# Editing a minibinder against a PIN domain-containing protein

The target is a PIN domain-containing protein.

Target sequence: MSDELILIDSNLLTYVFDEGEPEKRKICNELVADCWKRKRDIAVSVQNLSEFYVVVTKKISNPIPTKVAKDFIEHIIDFKGWHVLNYNAQTIKSAIGISTKHGIHYWDALLAANMKENNVFSIYTENEKDFKKIPWLKTINPWFL

Starting binder sequence: MKELRKLLKEFKKEVKKNGRRGQYYLPFLIAVIAFVFEDPDPDEEDIKRFEKLARKRIKYLKQ

Backbone model:
Amino acid sequence: MSDELILIDSNLLTYVFDEGEPEKRKICNELVADCWKRKRDIAVSVQNLSEFYVVVTKKISNPIPTKVAKDFIEHIIDFKGWHVLNYNAQTIKSAIGISTKHGIHYWDALLAANMKENNVFSIYTENEKDFKKIPWLKTINPWFL
Amino acid sequence: MKELRKLLKEFKKEVKKNGRRGQYYLPFLIAVIAFVFEDPDPDEEDIKRFEKLARKRIKYLKQ
């Protein structure tokens, strides 16, 4: 618990189960293990968990059973090292503002708005392009750690 | 923590024994390993949570 809270982007969670990406799978398993071993608390949004579910059960080259995805999500929700971020109607208003101000895709803006209202200012992501347009947001690409 | 370490040994065995079915639960095994060997100050609630996780997966893999 020694460092600032960092949010993990949906894609990085999906790599945990993606047999088609063995090197990224290894890196992402090590990244989430820091949370399990209490080296670092990690934030995740309800948006991230929803996207993860759809991707790992339907879109990766070797989809996992829905029971496995459900079990993993429940374990994250129930472990105090994972900080699950919720959003509401006010978050949507903020997201629209971020999206239009910085010219970024709405879903990334919603994640950023959700992070900001929970005082989370760092994100692990491979998708740096849009997130870097937000001046108060620190992006960390795990492929270069 | 004694009981969780016992469960970890059995969980490792079942993951290895069950081929692809076991491989789906490798990320869960990694989570238990990280907690058991890397958490410097585990609290009782988390120990019980990981015990429950391990027991449920062992039961499922033995079906």

Every structure and effect described here comes from comparing computed models of the interface, and none is measured.

## 1. Position 34

When you put A to D at position 34 into the binder, predicted affinity falls relative to the incumbent, the best design so far. A34, in the binder's second helix, rests against target K37. Aspartate might seem a natural partner for lysine, but the candidate has no reliable modelled pose. The spot may be too tight for a larger, polar group.

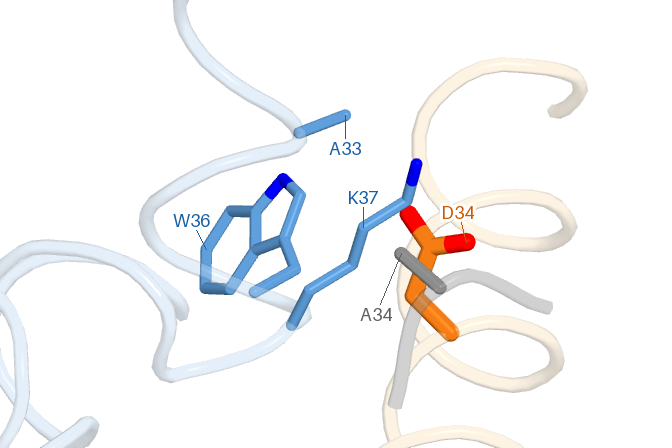
A to D at position 34 beside target A33, W36 and K37, with the old side chain gray, the new one orange and target residues blue. In every panel, a dashed line is a polar contact in that particular model; some don't hold up in repeat predictions, and the text doesn't count them.

## 2. Position 50

F to T at position 50 is likely detrimental to binding, relative to the incumbent. From the binder's third helix, F50 lies against target H75 and F79. Threonine is short and polar, probably unable to cover those rings, and the placement of the binder becomes uncertain.

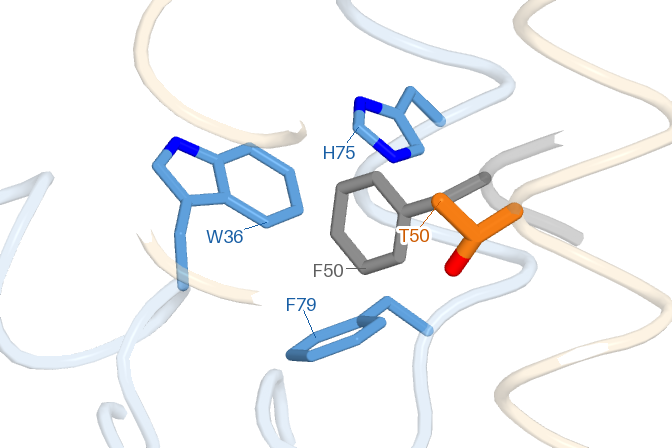
F to T at position 50, with target W36, H75 and F79.

## 3. Position 25

The predicted outcome of Y to K at position 25 is a greatly destabilized complex. Binder Y25, in the second helix, touches target V68 and hydrogen bonds to target D71. Lysine could in principle pair with D71, yet no convincing pose emerges. A flexible, charged chain may be a poor substitute for a ring against valine.

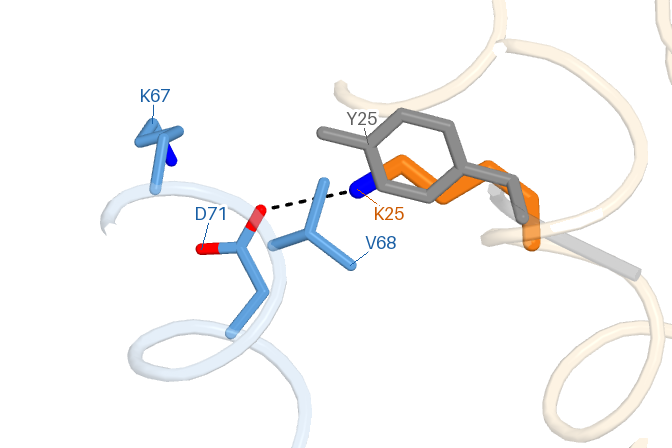
Y to K at position 25, with target K67, V68 and D71.

## 4. Position 34

With A to N at position 34 in the binder, predicted affinity drops. Alanine's contact with target K37 again gives way to an uncertain pose. Asparagine resembles aspartate without the charge, so the shared problem is more plausibly size, polarity or their weaker tendency to form helices.

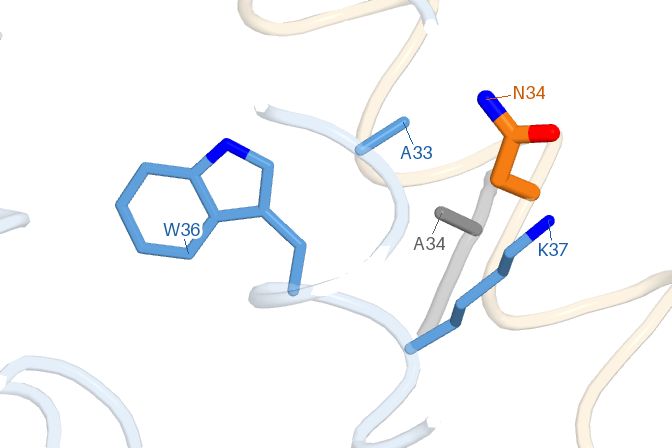
A to N at position 34, with target A33, W36 and K37.

## 5. Position 53

L to S at position 53 is likely about neutral for binding. Binder L53, in the third helix, leans on target H75, and serine hydrogen bonds to that histidine instead. Binder F28 also gains contact with H75, while binder D46 loses its salt bridge to target R38. These changes may roughly cancel, and the incumbent keeps its leucine.

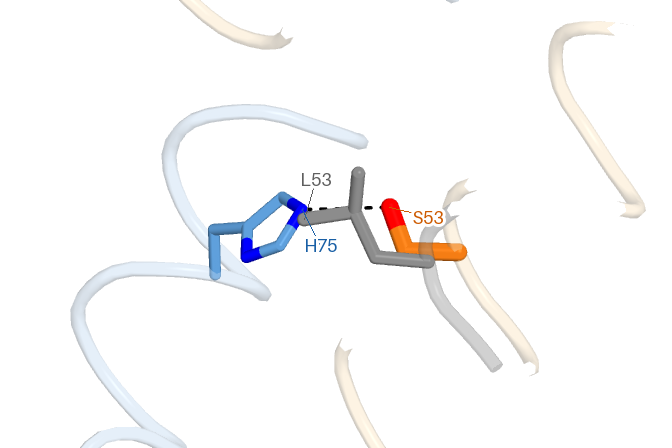
L to S at position 53, with target H75.

## 6. Positions 35 and 43

Together, F to L at position 35 and D to E at position 43 destabilize the modelled complex. Binder F35, in the second helix, only grazes target W36 and K37, while D43, in a binder loop, forms a salt bridge with target K80. Both edits are chemically conservative, yet the binder finds no dependable position. The contacts do not explain this or single out either edit.

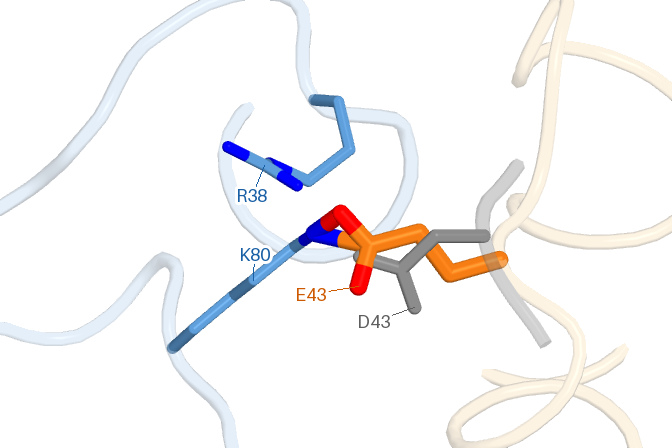
D to E at position 43, with target R38 and K80.

## 7. Position 50

Put F to I at position 50 into the binder and predicted affinity falls. Isoleucine is hydrophobic, but no trustworthy pose replaces phenylalanine's fit against target H75 and F79. Taken with the threonine result, this suggests that reach or a flat shape matters as well as hydrophobicity.

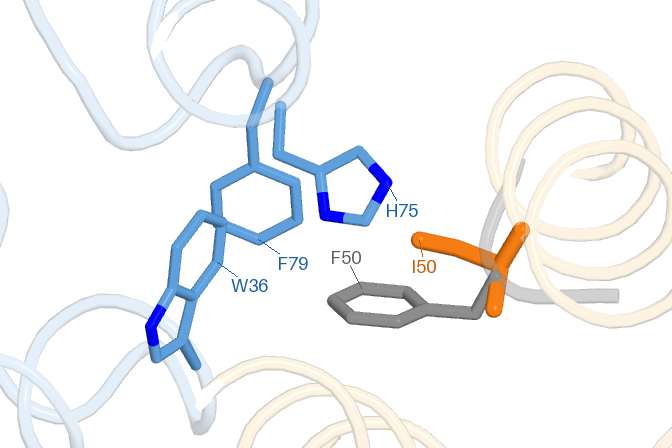
F to I at position 50, with target W36, H75 and F79.

## 8. Position 31

A to L at position 31 is likely to be severely detrimental to binding. Binder A31, in the second helix, sits against target W36. With leucine, the complex cannot be modelled with confidence. Alanine probably lets the helix approach the tryptophan closely, leaving little room for more.

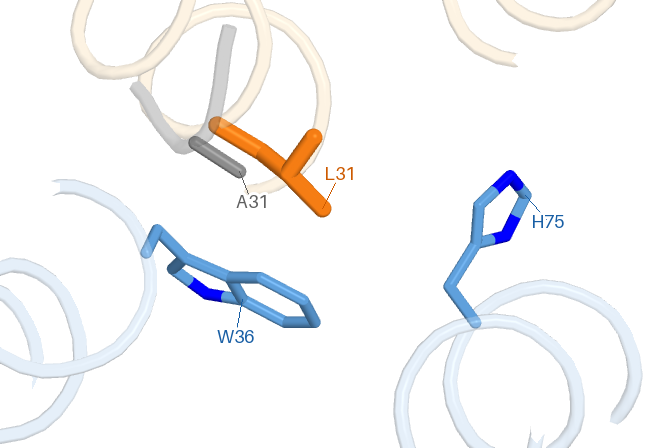
A to L at position 31, with target W36 and H75.

## 9. Positions 28 and 31

The predicted outcome of F to A at position 28 with A to Q at position 31 is a far less stable complex. Binder F28, in the second helix, contacts target F17, V68, D71 and F72, and binder A31 meets target W36. The candidate has no credible pose. Alanine may leave a largely hydrophobic patch uncovered and glutamine may crowd the tryptophan, but their effects cannot be separated.

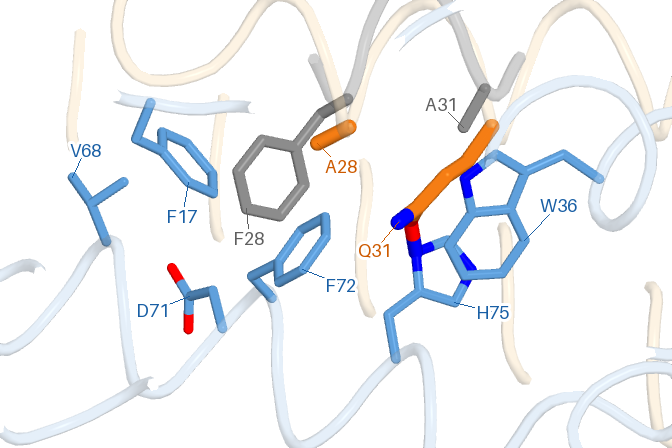
F to A at position 28 and A to Q at position 31, with target F17, W36, V68, D71, F72 and H75.

## 10. Position 20

When you put R to T at position 20 into the binder, expected affinity declines. Binder R20, in the second helix, makes a salt bridge with E19 in a target loop. Threonine lacks both the charge and the length for that pairing, which may be why the pose becomes unreliable.

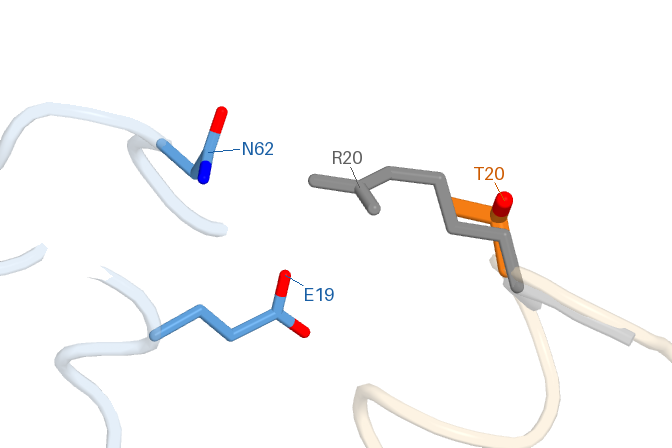
R to T at position 20, with target E19 and N62.

## 11. Positions 28 and 49

F to I at position 28 with R to L at position 49 is likely beneficial for binding. Binder I28 keeps phenylalanine's contacts with target D71 and F72 but gives up F17 and V68. In the binder's third helix, R49 lies against target D78 and hydrogen bonds to its backbone; leucine drops that bond and nestles against target H75, D78 and F79.

Elsewhere, binder Y25 gains packing against target D71, binder D39 meets target K37, and binder E45 forms a salt bridge with target K80. Binder I30 leaves target N29. Better nonpolar coverage around H75 and F79 is a plausible explanation, though neither edit is tested alone. Both carry forward in the new incumbent.

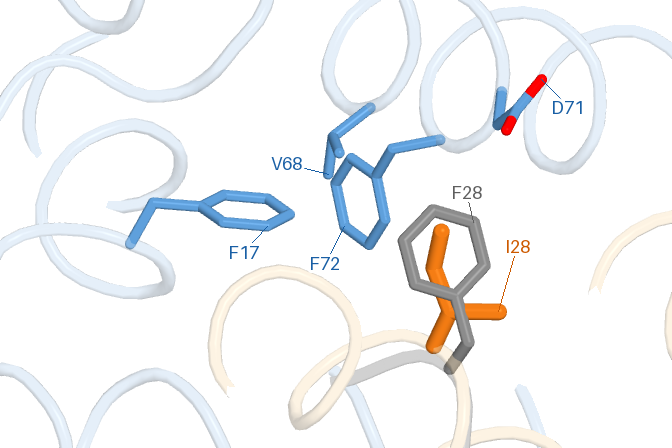
F to I at position 28, with target F17, V68, D71 and F72.

## 12. Positions 50 and 60

Combining F to L at position 50 with Y to D at position 60 sharply destabilizes the predicted complex. Binder F50 covers target H75 and F79, and Y60, in the binder's third helix, lies along target K67. The candidate removes both rings and has no well-defined pose. Aspartate could attract K67 but might be repelled by target D71; either edit could be responsible.

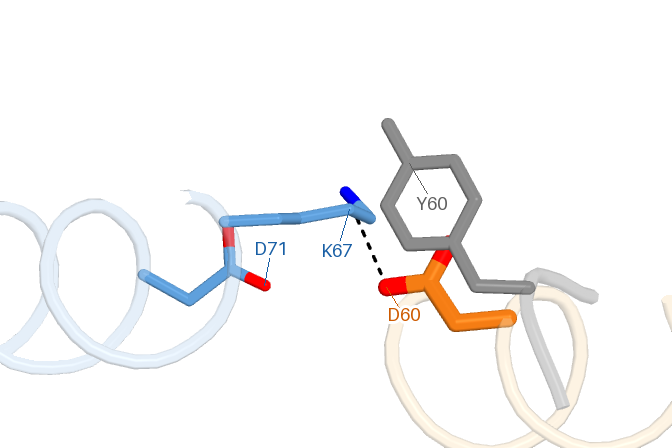
Y to D at position 60, with target K67 and D71.

## 13. Positions 20 and 50

With R to I at position 20 and F to M at position 50, predicted affinity falls. Binder I20 has no lasting target contact in place of the salt bridge to target E19. Binder M50 still reaches target H75 and F79. Binder F35 gains contact with F79, while binder Y25 stops packing against target D71. The lost salt bridge would fit the earlier threonine result at position 20, but methionine may also contribute.

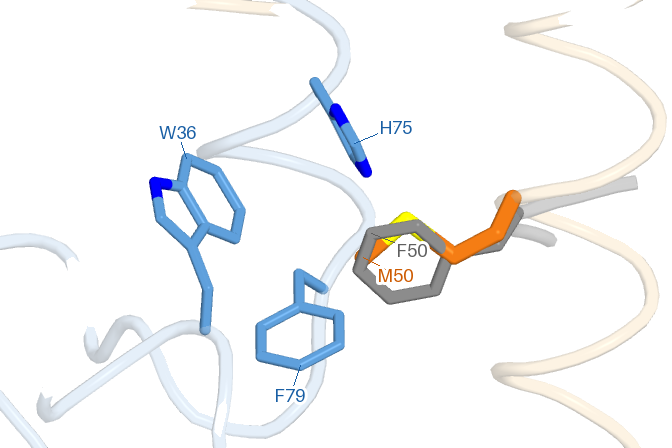
F to M at position 50, with target W36, H75 and F79.

## 14. Position 27

P to L at position 27 is likely highly detrimental to binding. Binder P27, in the second helix, fits against target V16 and F17. Leucine is nonpolar too, but leaves the binder's position unresolved. Proline's compact ring, or the shape it imposes on the backbone, may be what suits this surface.

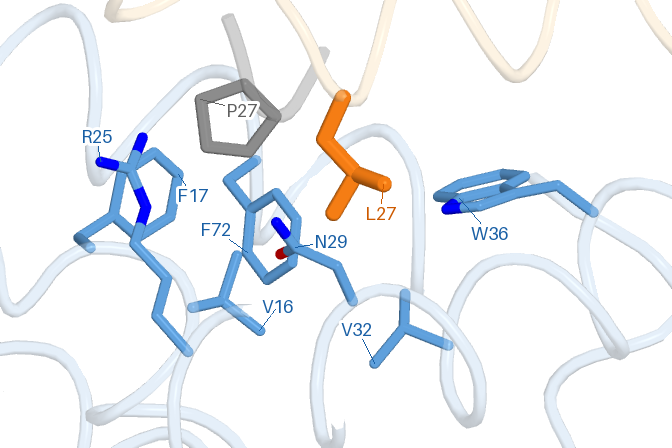
P to L at position 27, with target V16, F17, R25, N29, V32, W36 and F72.

## 15. Positions 25 and 57

The predicted outcome of Y to W at position 25 with R to Y at position 57 is a strongly destabilized complex. Binder Y25 touches target V68 and D71, hydrogen bonding to the latter. R57, in the binder's third helix, also lies against D71, with a salt bridge and a hydrogen bond to its backbone. The new rings may crowd this shared region, although without a reliable pose neither can be singled out.

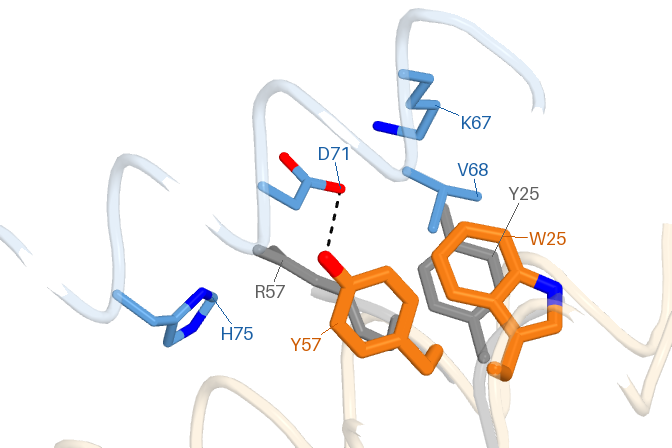
Y to W at position 25 and R to Y at position 57, with target K67, V68, D71 and H75.

## 16. Position 57

When you put R to Q at position 57 into the binder, predicted affinity rises greatly. Arginine's salt bridge, backbone hydrogen bond and packing with target D71 give way to a hydrogen bond from glutamine to that residue. Binder R20 gains a hydrogen bond to target N62, binder F50 reaches target W36, and binder L53 meets D71. Binder Y24 loses target V68, and binder Y25 loses its hold on D71.

Giving up a salt bridge need not be costly. The shorter, neutral glutamine may let the helices settle more favorably, though the contacts alone do not explain so large a gain. This candidate becomes the incumbent.

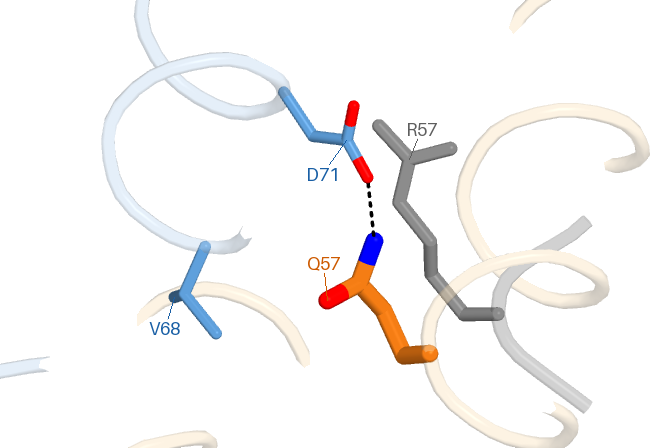
R to Q at position 57, with target V68 and D71.

## 17. Positions 31 and 50

A to V at position 31 with F to Y at position 50 is likely very detrimental to binding. Binder V31 still touches target W36. Binder Y50 keeps target H75 and F79, but exchanges packing against W36 for a hydrogen bond to its backbone. Binder I28 gains target V68, and binder D39 loses target R38. Both edits add bulk beside the tryptophan, so crowding is plausible, but their shares are unknown.

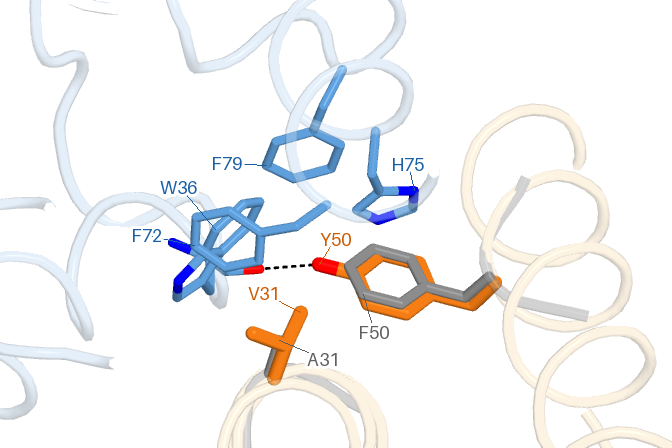
F to Y at position 50 and A to V at position 31, with target W36, F72, H75 and F79.

## 18. Position 38

The predicted outcome of E to G at position 38 is a more stable complex. Binder E38, at the end of the second helix, lies against target K37 and forms a salt bridge with it. Glycine hardly meets K37, while binder A34 gains contact with target A33. Removing the side chain may allow a closer approach or ease the turn into the following loop. The edit is kept.

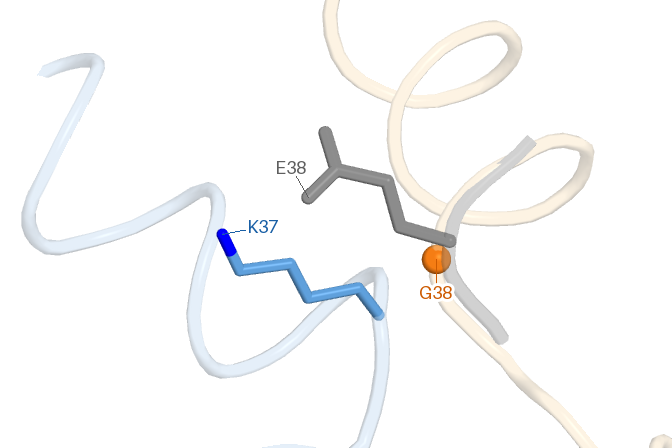
E to G at position 38, with target K37.

## The resulting design and what the target favors

The best design carries F to I at position 28, E to G at position 38, R to L at position 49 and R to Q at position 57. Its interface is confidently modelled, and it is predicted to bind far better than the start.

Final binder sequence: MKELRKLLKEFKKEVKKNGRRGQYYLPILIAVIAFVFGDPDPDEEDIKLFEKLARKQIKYLKQ

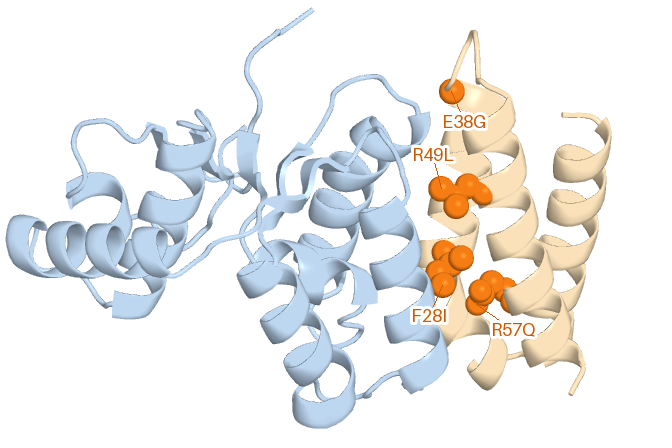
The whole final complex, with the target pale blue, the binder pale orange and side chains that differ from the start as orange spheres.

The predictions favor a close, largely nonpolar fit. In the binder's second helix, Y24 meets target I64 and P65, Y25 meets V68, P27 meets V16 and F17, and I28 meets F72. Alanine is preferred at binder positions 31 and 34, against target W36 and A33. Binder F50 covers target W36, H75 and F79, supported by binder L49, and no candidate replacing it improves on the incumbent. Binder position 53 tolerates serine as well as leucine.

Around that core, the models favor keeping arginine at binder position 20, with neutral glutamine at 57 facing target D71 and glycine at 38. Binder Y60 also hydrogen bonds to D71, and acidic binder residues D43, E45 and D46 pair with target K80 or R38.

The predictions discourage added bulk beside target W36, aspartate or asparagine at binder position 34, lysine at 25, leucine at 27, and threonine or isoleucine at 50. They also caution against valuing salt bridges for their own sake: at binder positions 38 and 57, smaller, uncharged residues are predicted to serve better.